Side-chain replacements in a nanobody modelled against a BrnT family toxin

Target, a BrnT family toxin from an unclassified Paracoccus: MVFGDQVFEDDNHLIIPSIREIDGEERFKVVGIVGEKLFTGVFVWRGERPRFISVRRSNKGEEKAYRTAC

Starting nanobody: EVQLVESGGGLVQPGGSLRLSCAASGVTSRYNVMGWFRQAPGKGREFVATHFLGVFNSRTNYADSVKGRFTISRDNAGNSVYLQMNSLRAEDTAVYYCLFLEISTGDDDDSDDYWGQGTQVTVSS

The predicted pose of the binder on its target:
């Protein structure tokens, strides 16, 4: 099991917004490597800490963005 | 739809400098990667430099062959990217392409990349 905090440990992680138009609450995605695989955590901020809604393997678009930025 | 306009290429002597510009229009995402790739005759398109614009930070990345000589930057609005190329060498001769990569905010696997038409850089005596 991969926890969302592990994704933030990648110094090359990306943070981008997630879909937010209906909820009124800003959501974010963090994309980063855990082990040798790319994971995406969907989270909201609770003060200075992230509260993760989900953590999953990164999709092709997120992987492309990560590789292109690195 | 995103459209890219590149400029700044030309003929320059070894050791010289050039500054490339790329302006993006039709941008619908504030969060993206912009950058430069190049293609020499008979070769594939090669990474040069990228600038990631994220929610809380930005990041630059460079090919090893250009580190210390090339600098990527963005204007304040974030819709234009620049490549300052110093200490140019013959091996830098190529068509330089601007890249704009939109980053999906959803869970789908959409990621659209857009490429400029290219600008020729020629480093020759």
């Amino acid at each position: 099991m991969v926890f969302g905090d592990q994704v933030f440990e990648d110094d090359n992680h990306l943070i981008i917004p997630s879909i937010r138009e209906i909820d009124g609450e800003e959501r974010f995605k963090v994309v980063g490597i855990v082990g040798e695989k790319l994971f995406t955590g969907v989270f909201v901020w609770r003060g200075e800490r992230p509260r993760f809604i989900s953590v999953r393997r990164s999709n092709k678009g997120e992987e492309k963005a990560y590789r292109t930025a690195c | 739809e995103v459209q890219l306009v590149e400029s700044g290429g030309g003929l320059v002597q070894p050791g010289g400098s050039l500054r490339l510009s790329c302006a993006a229009s039709g941008v619908t995402s504030r969060y993206n990667v912009m950058g430069w790739f190049r293609q020499a005759p008979g070769k594939g398109r090669e990474f040069v430099a990228t600038h990631f614009l994220g929610v809380f930070n930005s990041r630059t990345n460079y090919a090893d062959s250009v580190k210390g000589r090339f600098t990527i930057s963005r204007d304040n609005a974030g819709n234009s990217v620049y490549l300052q190329m110093n200490s140019l060498r013959a091996e830098d001769t190529a068509v330089y392409y601007c890249l704009f990569l939109e980053i999906s905010t959803g869970d789908d696997d959409d990621s659209d990349d857009y490429w400029g038409q290219g600008t020729q850089v020629t480093v020759s005596s």

The site on the target combines strand residues (L14 to R20, E26 to K29, and W45), a helical stretch between G61 and A69, and nearby loop residues such as N12, H13 and N59. The nanobody's CDR2 lies mainly along target residues 12 to 17, while its CDR3 reaches both the strands and the helix. Numbering runs sequentially along each chain and follows no antibody scheme.

Every structure and binding outcome here is computed, and none is measured. Each mutant is built on and compared with the template, meaning the best design so far, which is initially the starting nanobody.

G106D, in CDR3, is predicted to leave binding about the same. The glycine's backbone hydrogen bond to target K29 gives way to an aspartate contact with target I19. Binder D107 gains a salt bridge to K29, while binder D108 and D109 lose their hold around target N59. The gains and losses seem to cancel, and the template stays.

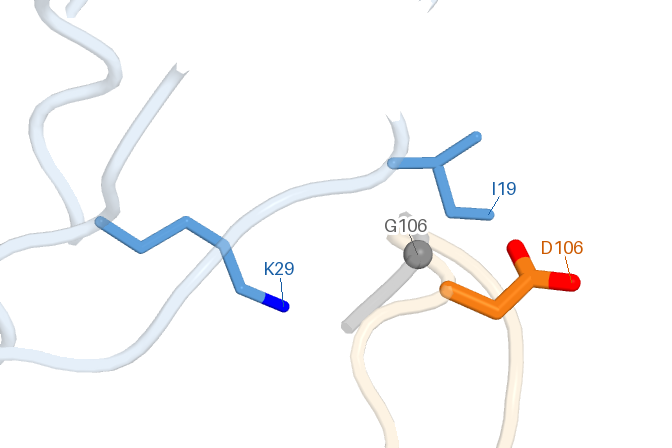
G106D beside target I19 and K29, with the old side chain gray, the new one orange and target residues blue. Only one of the repeated predictions is pictured each time, with dashes for its possible hydrogen bonds; the discussion ignores those that don't recur across predictions.

V55T, in CDR2, makes no real difference to predicted binding. Valine touches target I15, I16, P17 and F28 and shares a backbone hydrogen bond with I15. The similarly shaped but more polar threonine keeps that bond and the F28 contact. Binder N57 gains a bond to the target H13 backbone as binder R59 loses one. Valine is retained.

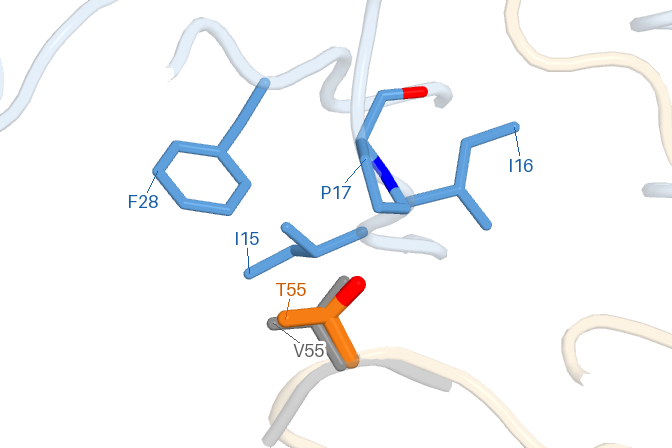
V55T with target I15, I16, P17 and F28.

T105N, in CDR3, is predicted to be harmless, though no help. Threonine lies against target P17 and S18 and forms a backbone hydrogen bond with I19, whereas asparagine keeps only the P17 contact. Threonine's extra contacts apparently count for little, and the template is unchanged.

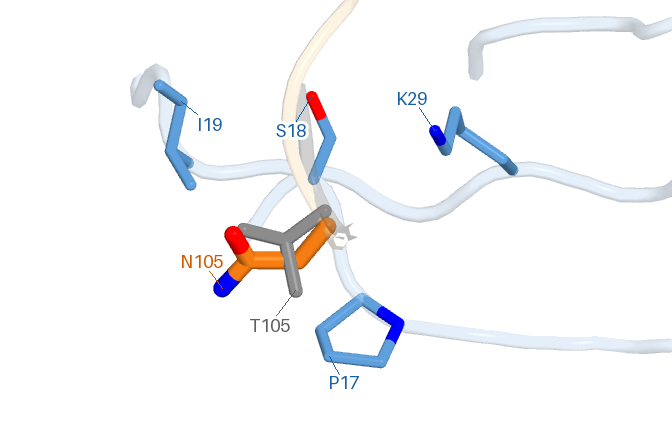
T105N with target P17, S18, I19 and K29.

F56Y and R59L, together in CDR2, are predicted to strengthen binding. Tyrosine keeps phenylalanine's contacts with target I15 and W45, drops F28 and adds a hydrogen bond to W45. Leucine gives up arginine's hydrogen bonds to the backbone of target N12 and H13 but still rests against N12. The new bond may help, as may trading a long, flexible charged side chain for a compact nonpolar one, but the effects cannot be separated. This mutant becomes the template.

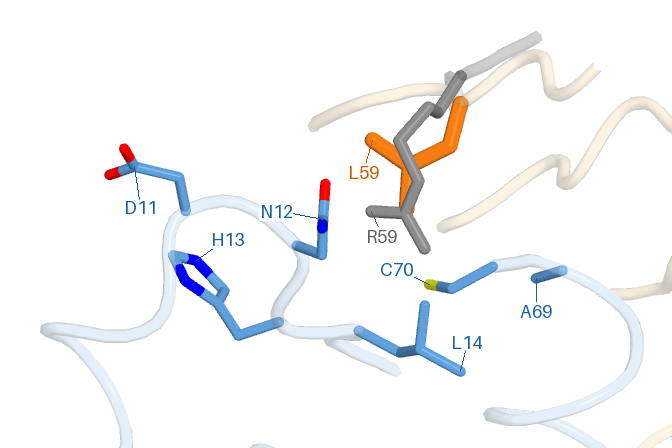
R59L with target D11, N12, H13, L14, A69 and C70.

With D110E, in CDR3, predicted binding holds steady. Both acids merely graze target G61, so the extra length seems to find nothing useful. The replacement is not kept.

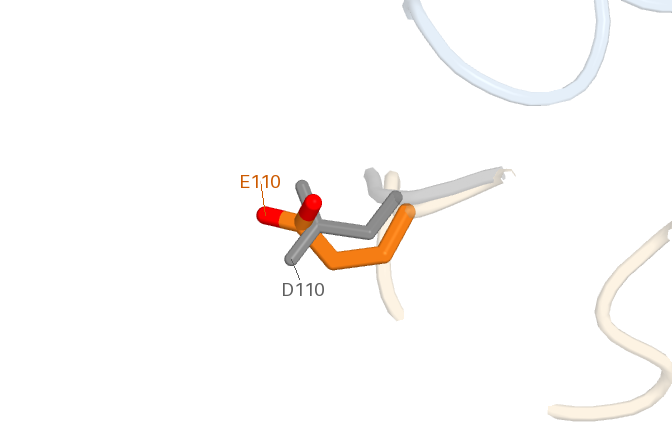
D110E, with no target residue near enough to be drawn.

G106R is predicted neither to improve nor to impair binding. Arginine makes the same backbone hydrogen bond to target K29 as glycine. Since aspartate is also tolerated, side-chain charge seems to matter little here in these templates. Glycine stays.

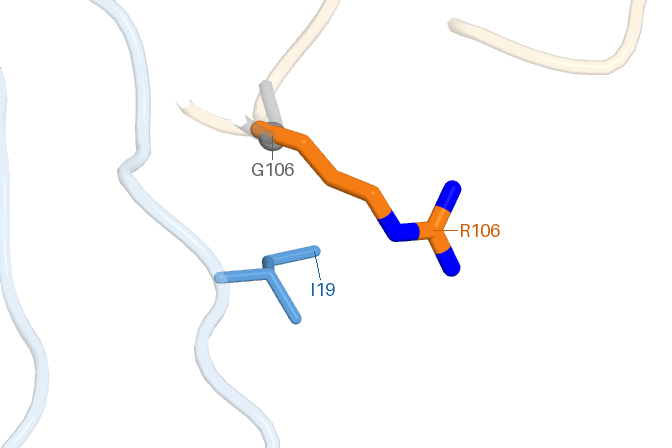
G106R beside target I19.

V55P is predicted to boost binding. Proline has no backbone NH, and the hydrogen bond from this position to target I15 disappears, but the ring keeps valine's contacts with target I15, I16, P17 and F28. Binder N57 now touches I15 and bonds to its backbone, and binder L59 reaches target L14. Proline may hold CDR2 in a shape that suits this strand while preserving the nonpolar fit. It joins the template.

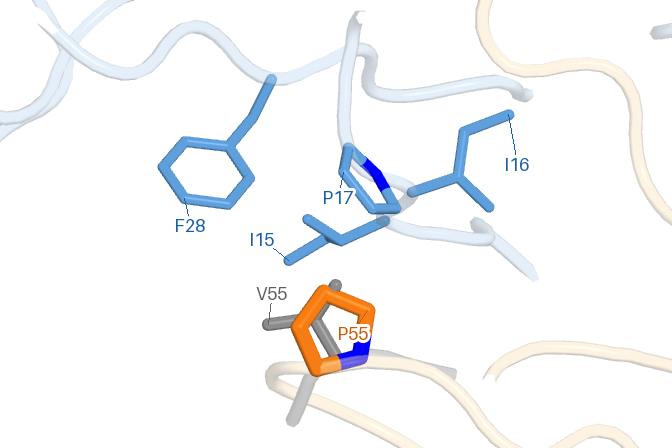
V55P with target I15, I16, P17 and F28.

The mutant carrying F52R in CDR2 and S111R in CDR3 is far less likely to bind, by the model. In the template, F52 sits against target L14 and I16, and S111 touches target G61 and hydrogen-bonds to it and to K64. The mutant has no reliable modelled placement, so its contacts are unknown. A charge against leucine and isoleucine is a plausible problem, as is an arginine near target K64, but neither is tested alone. Both are discarded.

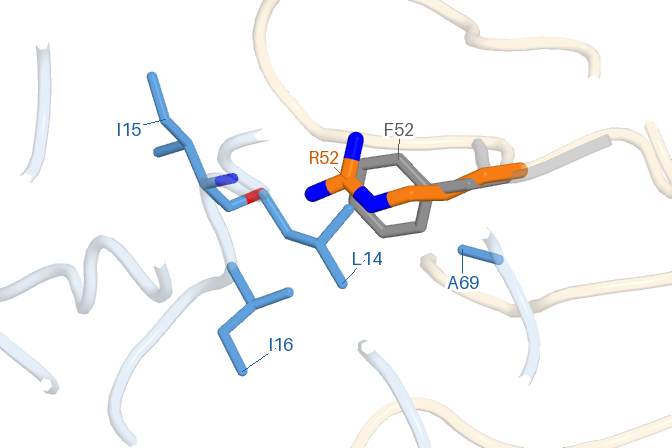
F52R laid onto the earlier design's pose, with target L14, I15, I16 and A69.

T50S with F52M, both in CDR2, is predicted to weaken binding severely. The template's T50 hydrogen-bonds to the backbone of target T68, next to where F52 covers target L14 and I16. Again the complex cannot be modelled with confidence. Serine keeps a hydroxyl and methionine is nonpolar, so the loss may be one of shape, with a methyl group and a rigid ring both gone. The template stands.

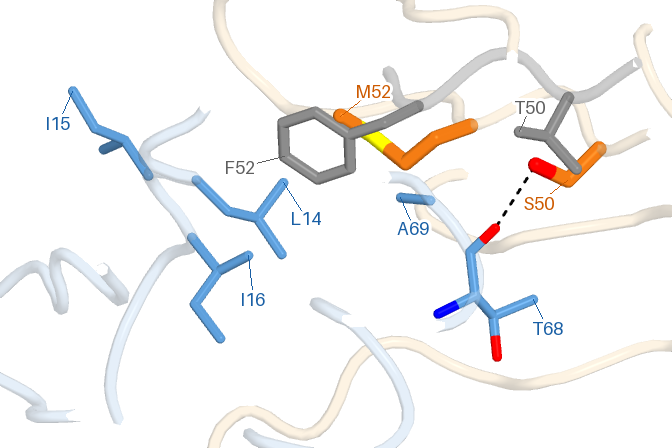
F52M and T50S with target L14, I15, I16, T68 and A69.

P55T is predicted to impair binding. Threonine restores the backbone hydrogen bond to target I15 and touches I15 and F28, but loses proline's contacts with target I16 and P17. Binder N57 also lets go of I15. This fits the earlier mutants, in which threonine matches valine and proline beats it, and suggests that the arrangement around proline is worth more than the direct bond. Proline stays.

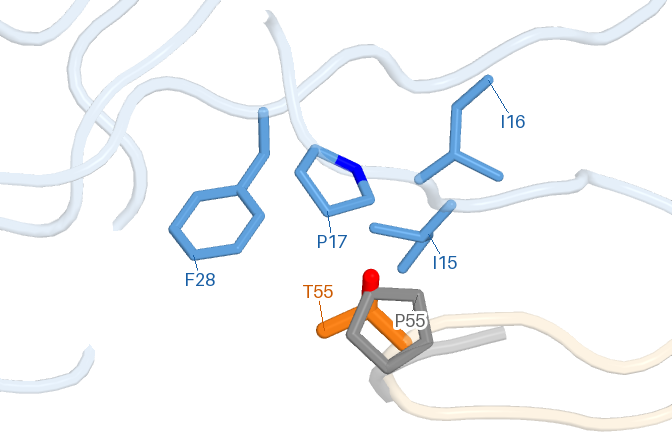
P55T with target I15, I16, P17 and F28.

S111Y is predicted to improve binding greatly. Serine's contacts are confined to target G61 and K64. Tyrosine loses the hydrogen bond to G61 but still touches it, keeps the backbone bond to K64, and extends to target I16 and A65. Binder D110 also gains a salt bridge with K64, though binder I103, T105 and G106 each give up some contact. The ring probably fills nonpolar space between strand and helix that serine is too small to reach. This is the new template.

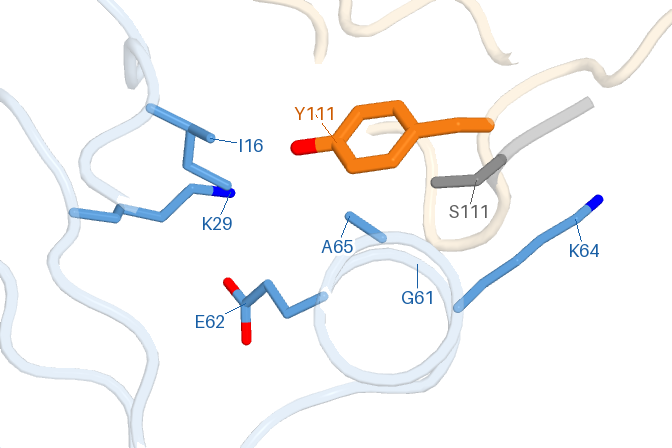
S111Y with target I16, K29, G61, E62, K64 and A65.

Combining T105W and D109N in CDR3 gives a mutant that is more likely to bind, by the model. Threonine by now touches only target P17, whereas tryptophan spreads over P17, S18, I19, R20, E26 and F28. Position 109 loses its backbone hydrogen bond with target G61 and only brushes it. Binder G106 and D107 gain backbone bonds to target S18 and N59 respectively, while the salt bridge from binder D110 goes. The broad indole surface is an appealing explanation, but removing a negative charge could also contribute. Both replacements are carried forward.

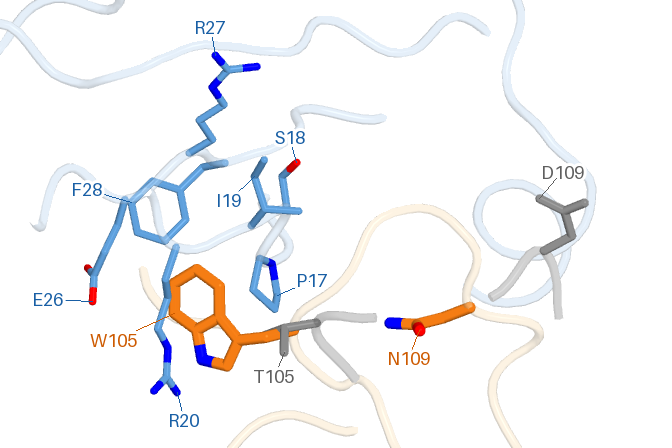
T105W and D109N, with target P17, S18, I19, R20, E26, R27 and F28.

F52L with N57D, both in CDR2, is predicted to be very harmful. The template's F52 covers target L14 and I16, and its N57 hydrogen-bonds to the backbone of target H13 and I15. The mutant yields no trustworthy complex. Leucine offers less surface than phenylalanine, and aspartate lacks asparagine's hydrogen-bond donor, so either could be responsible. Neither is kept.

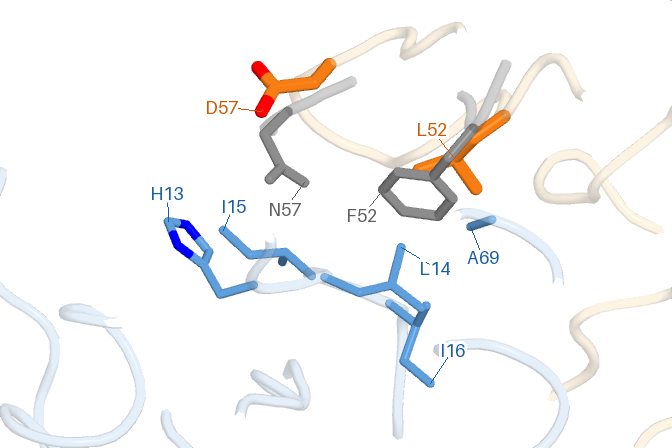
F52L and N57D with target H13, L14, I15, I16 and A69.

I103Y, in CDR3, is predicted to diminish binding sharply. Isoleucine touches target I16 and P17, and tyrosine keeps only I16. Binder P55, N57 and W105 lose contact with target I16, I15 and R20 respectively, although binder T50 and Y56 gain hydrogen bonds. These modest shifts do not fully explain so large a drop, but the ring may crowd its neighbours around I16. Isoleucine remains.

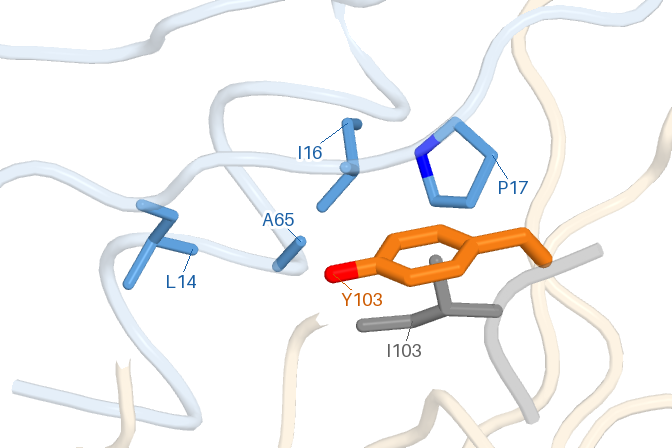
I103Y with target L14, I16, P17 and A65.

Y56I is predicted to weaken binding. Isoleucine touches the same target residues as tyrosine does in this template, namely I15, F28 and W45, so the contacts alone give no reason. A flat ring may simply fit the target's aromatic side chains better. The template keeps tyrosine.

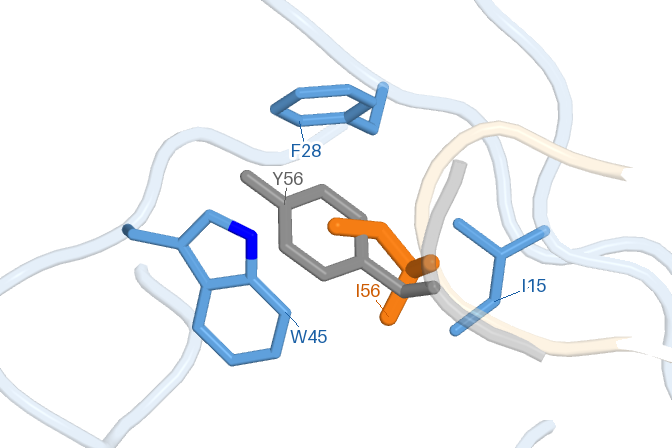
Y56I with target I15, F28 and W45.

D107Y, in CDR3, leaves predicted binding essentially unchanged. Aspartate touches target S18 and I19 and hydrogen-bonds to target S18 and N59. Tyrosine stays against I19 and bonds to target K29 and R56 instead, while binder D108 takes up N59. This looks like an even exchange of polar partners, and aspartate is retained.

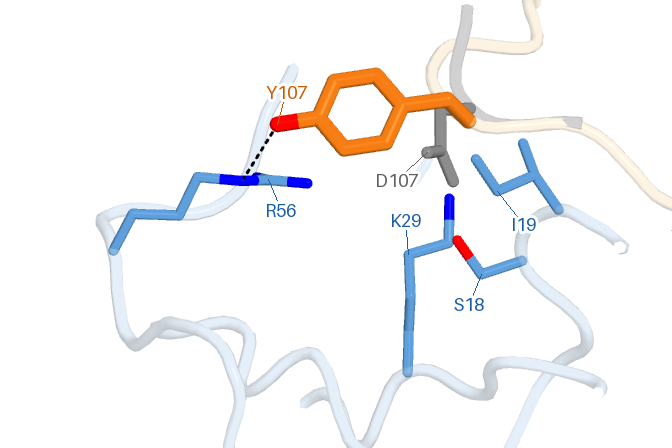
D107Y with target S18, I19, K29 and R56.

Together, G106E and D113L in CDR3 are predicted to impair binding heavily. Glycine's backbone hydrogen bond with target S18 is lost, as is aspartate's salt bridge with target K64, and neither new residue makes a lasting contact. Position 106 accepts charged residues in earlier templates, which casts suspicion on D113L. However, glycine may matter more now that it bonds to S18, so the cause is unresolved. The template is kept.

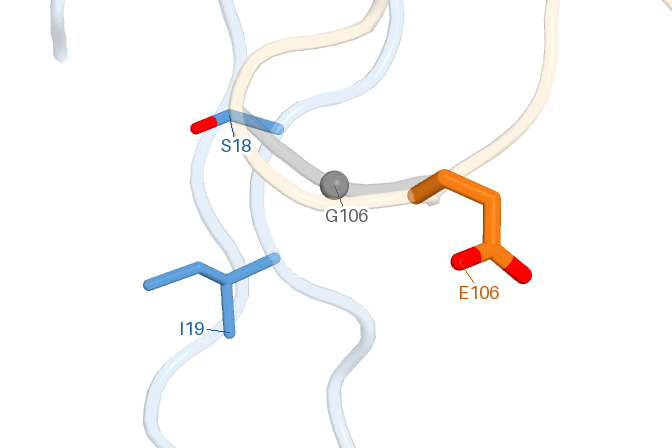
G106E with target S18 and I19.

The best design overall carries V55P, F56Y, R59L, T105W, D109N and S111Y. It is far more likely to bind than the starting nanobody, by the model, and its interface is predicted with confidence.

Final nanobody: EVQLVESGGGLVQPGGSLRLSCAASGVTSRYNVMGWFRQAPGKGREFVATHFLGPYNSLTNYADSVKGRFTISRDNAGNSVYLQMNSLRAEDTAVYYCLFLEISWGDDNDYDDYWGQGTQVTVSS

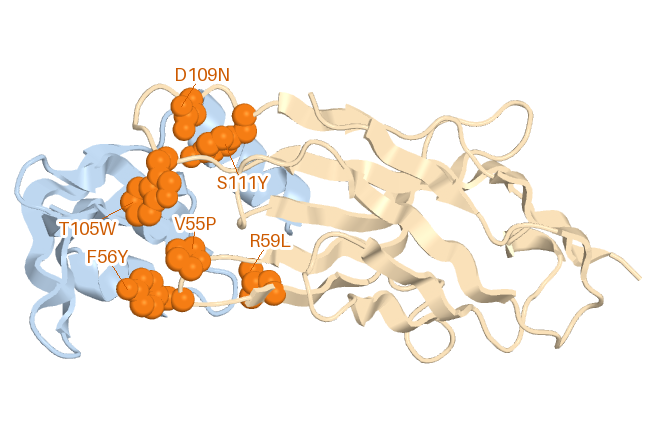
The whole final complex, with the target pale blue, the binder pale orange and the side chains that differ from the start as orange spheres.

For this target, the predictions favor close nonpolar coverage of the strand from L14 to P17 and the surfaces beside it. On the binder, that means proline at 55, an aromatic ring at 56 facing target F28 and W45, and compact isoleucine at 103. The clearest gain from a single replacement comes from tyrosine at 111, spanning target I16 and the helix. Tryptophan at 105 and leucine at 59 also belong to the favored design, though each is supported only as part of a pair.

The predictions also favor keeping binder F52 against target L14 and I16, T50 and N57 bonded to the target backbone, and D113 paired with target K64, with the caveat that all are changed only in double mutants. Binder positions 107 and 110 tolerate the replacements tried, as does 106 in the early templates. The changes to avoid are giving up the proline at 55 or the ring at 52 or 56, and putting a bulky aromatic at 103.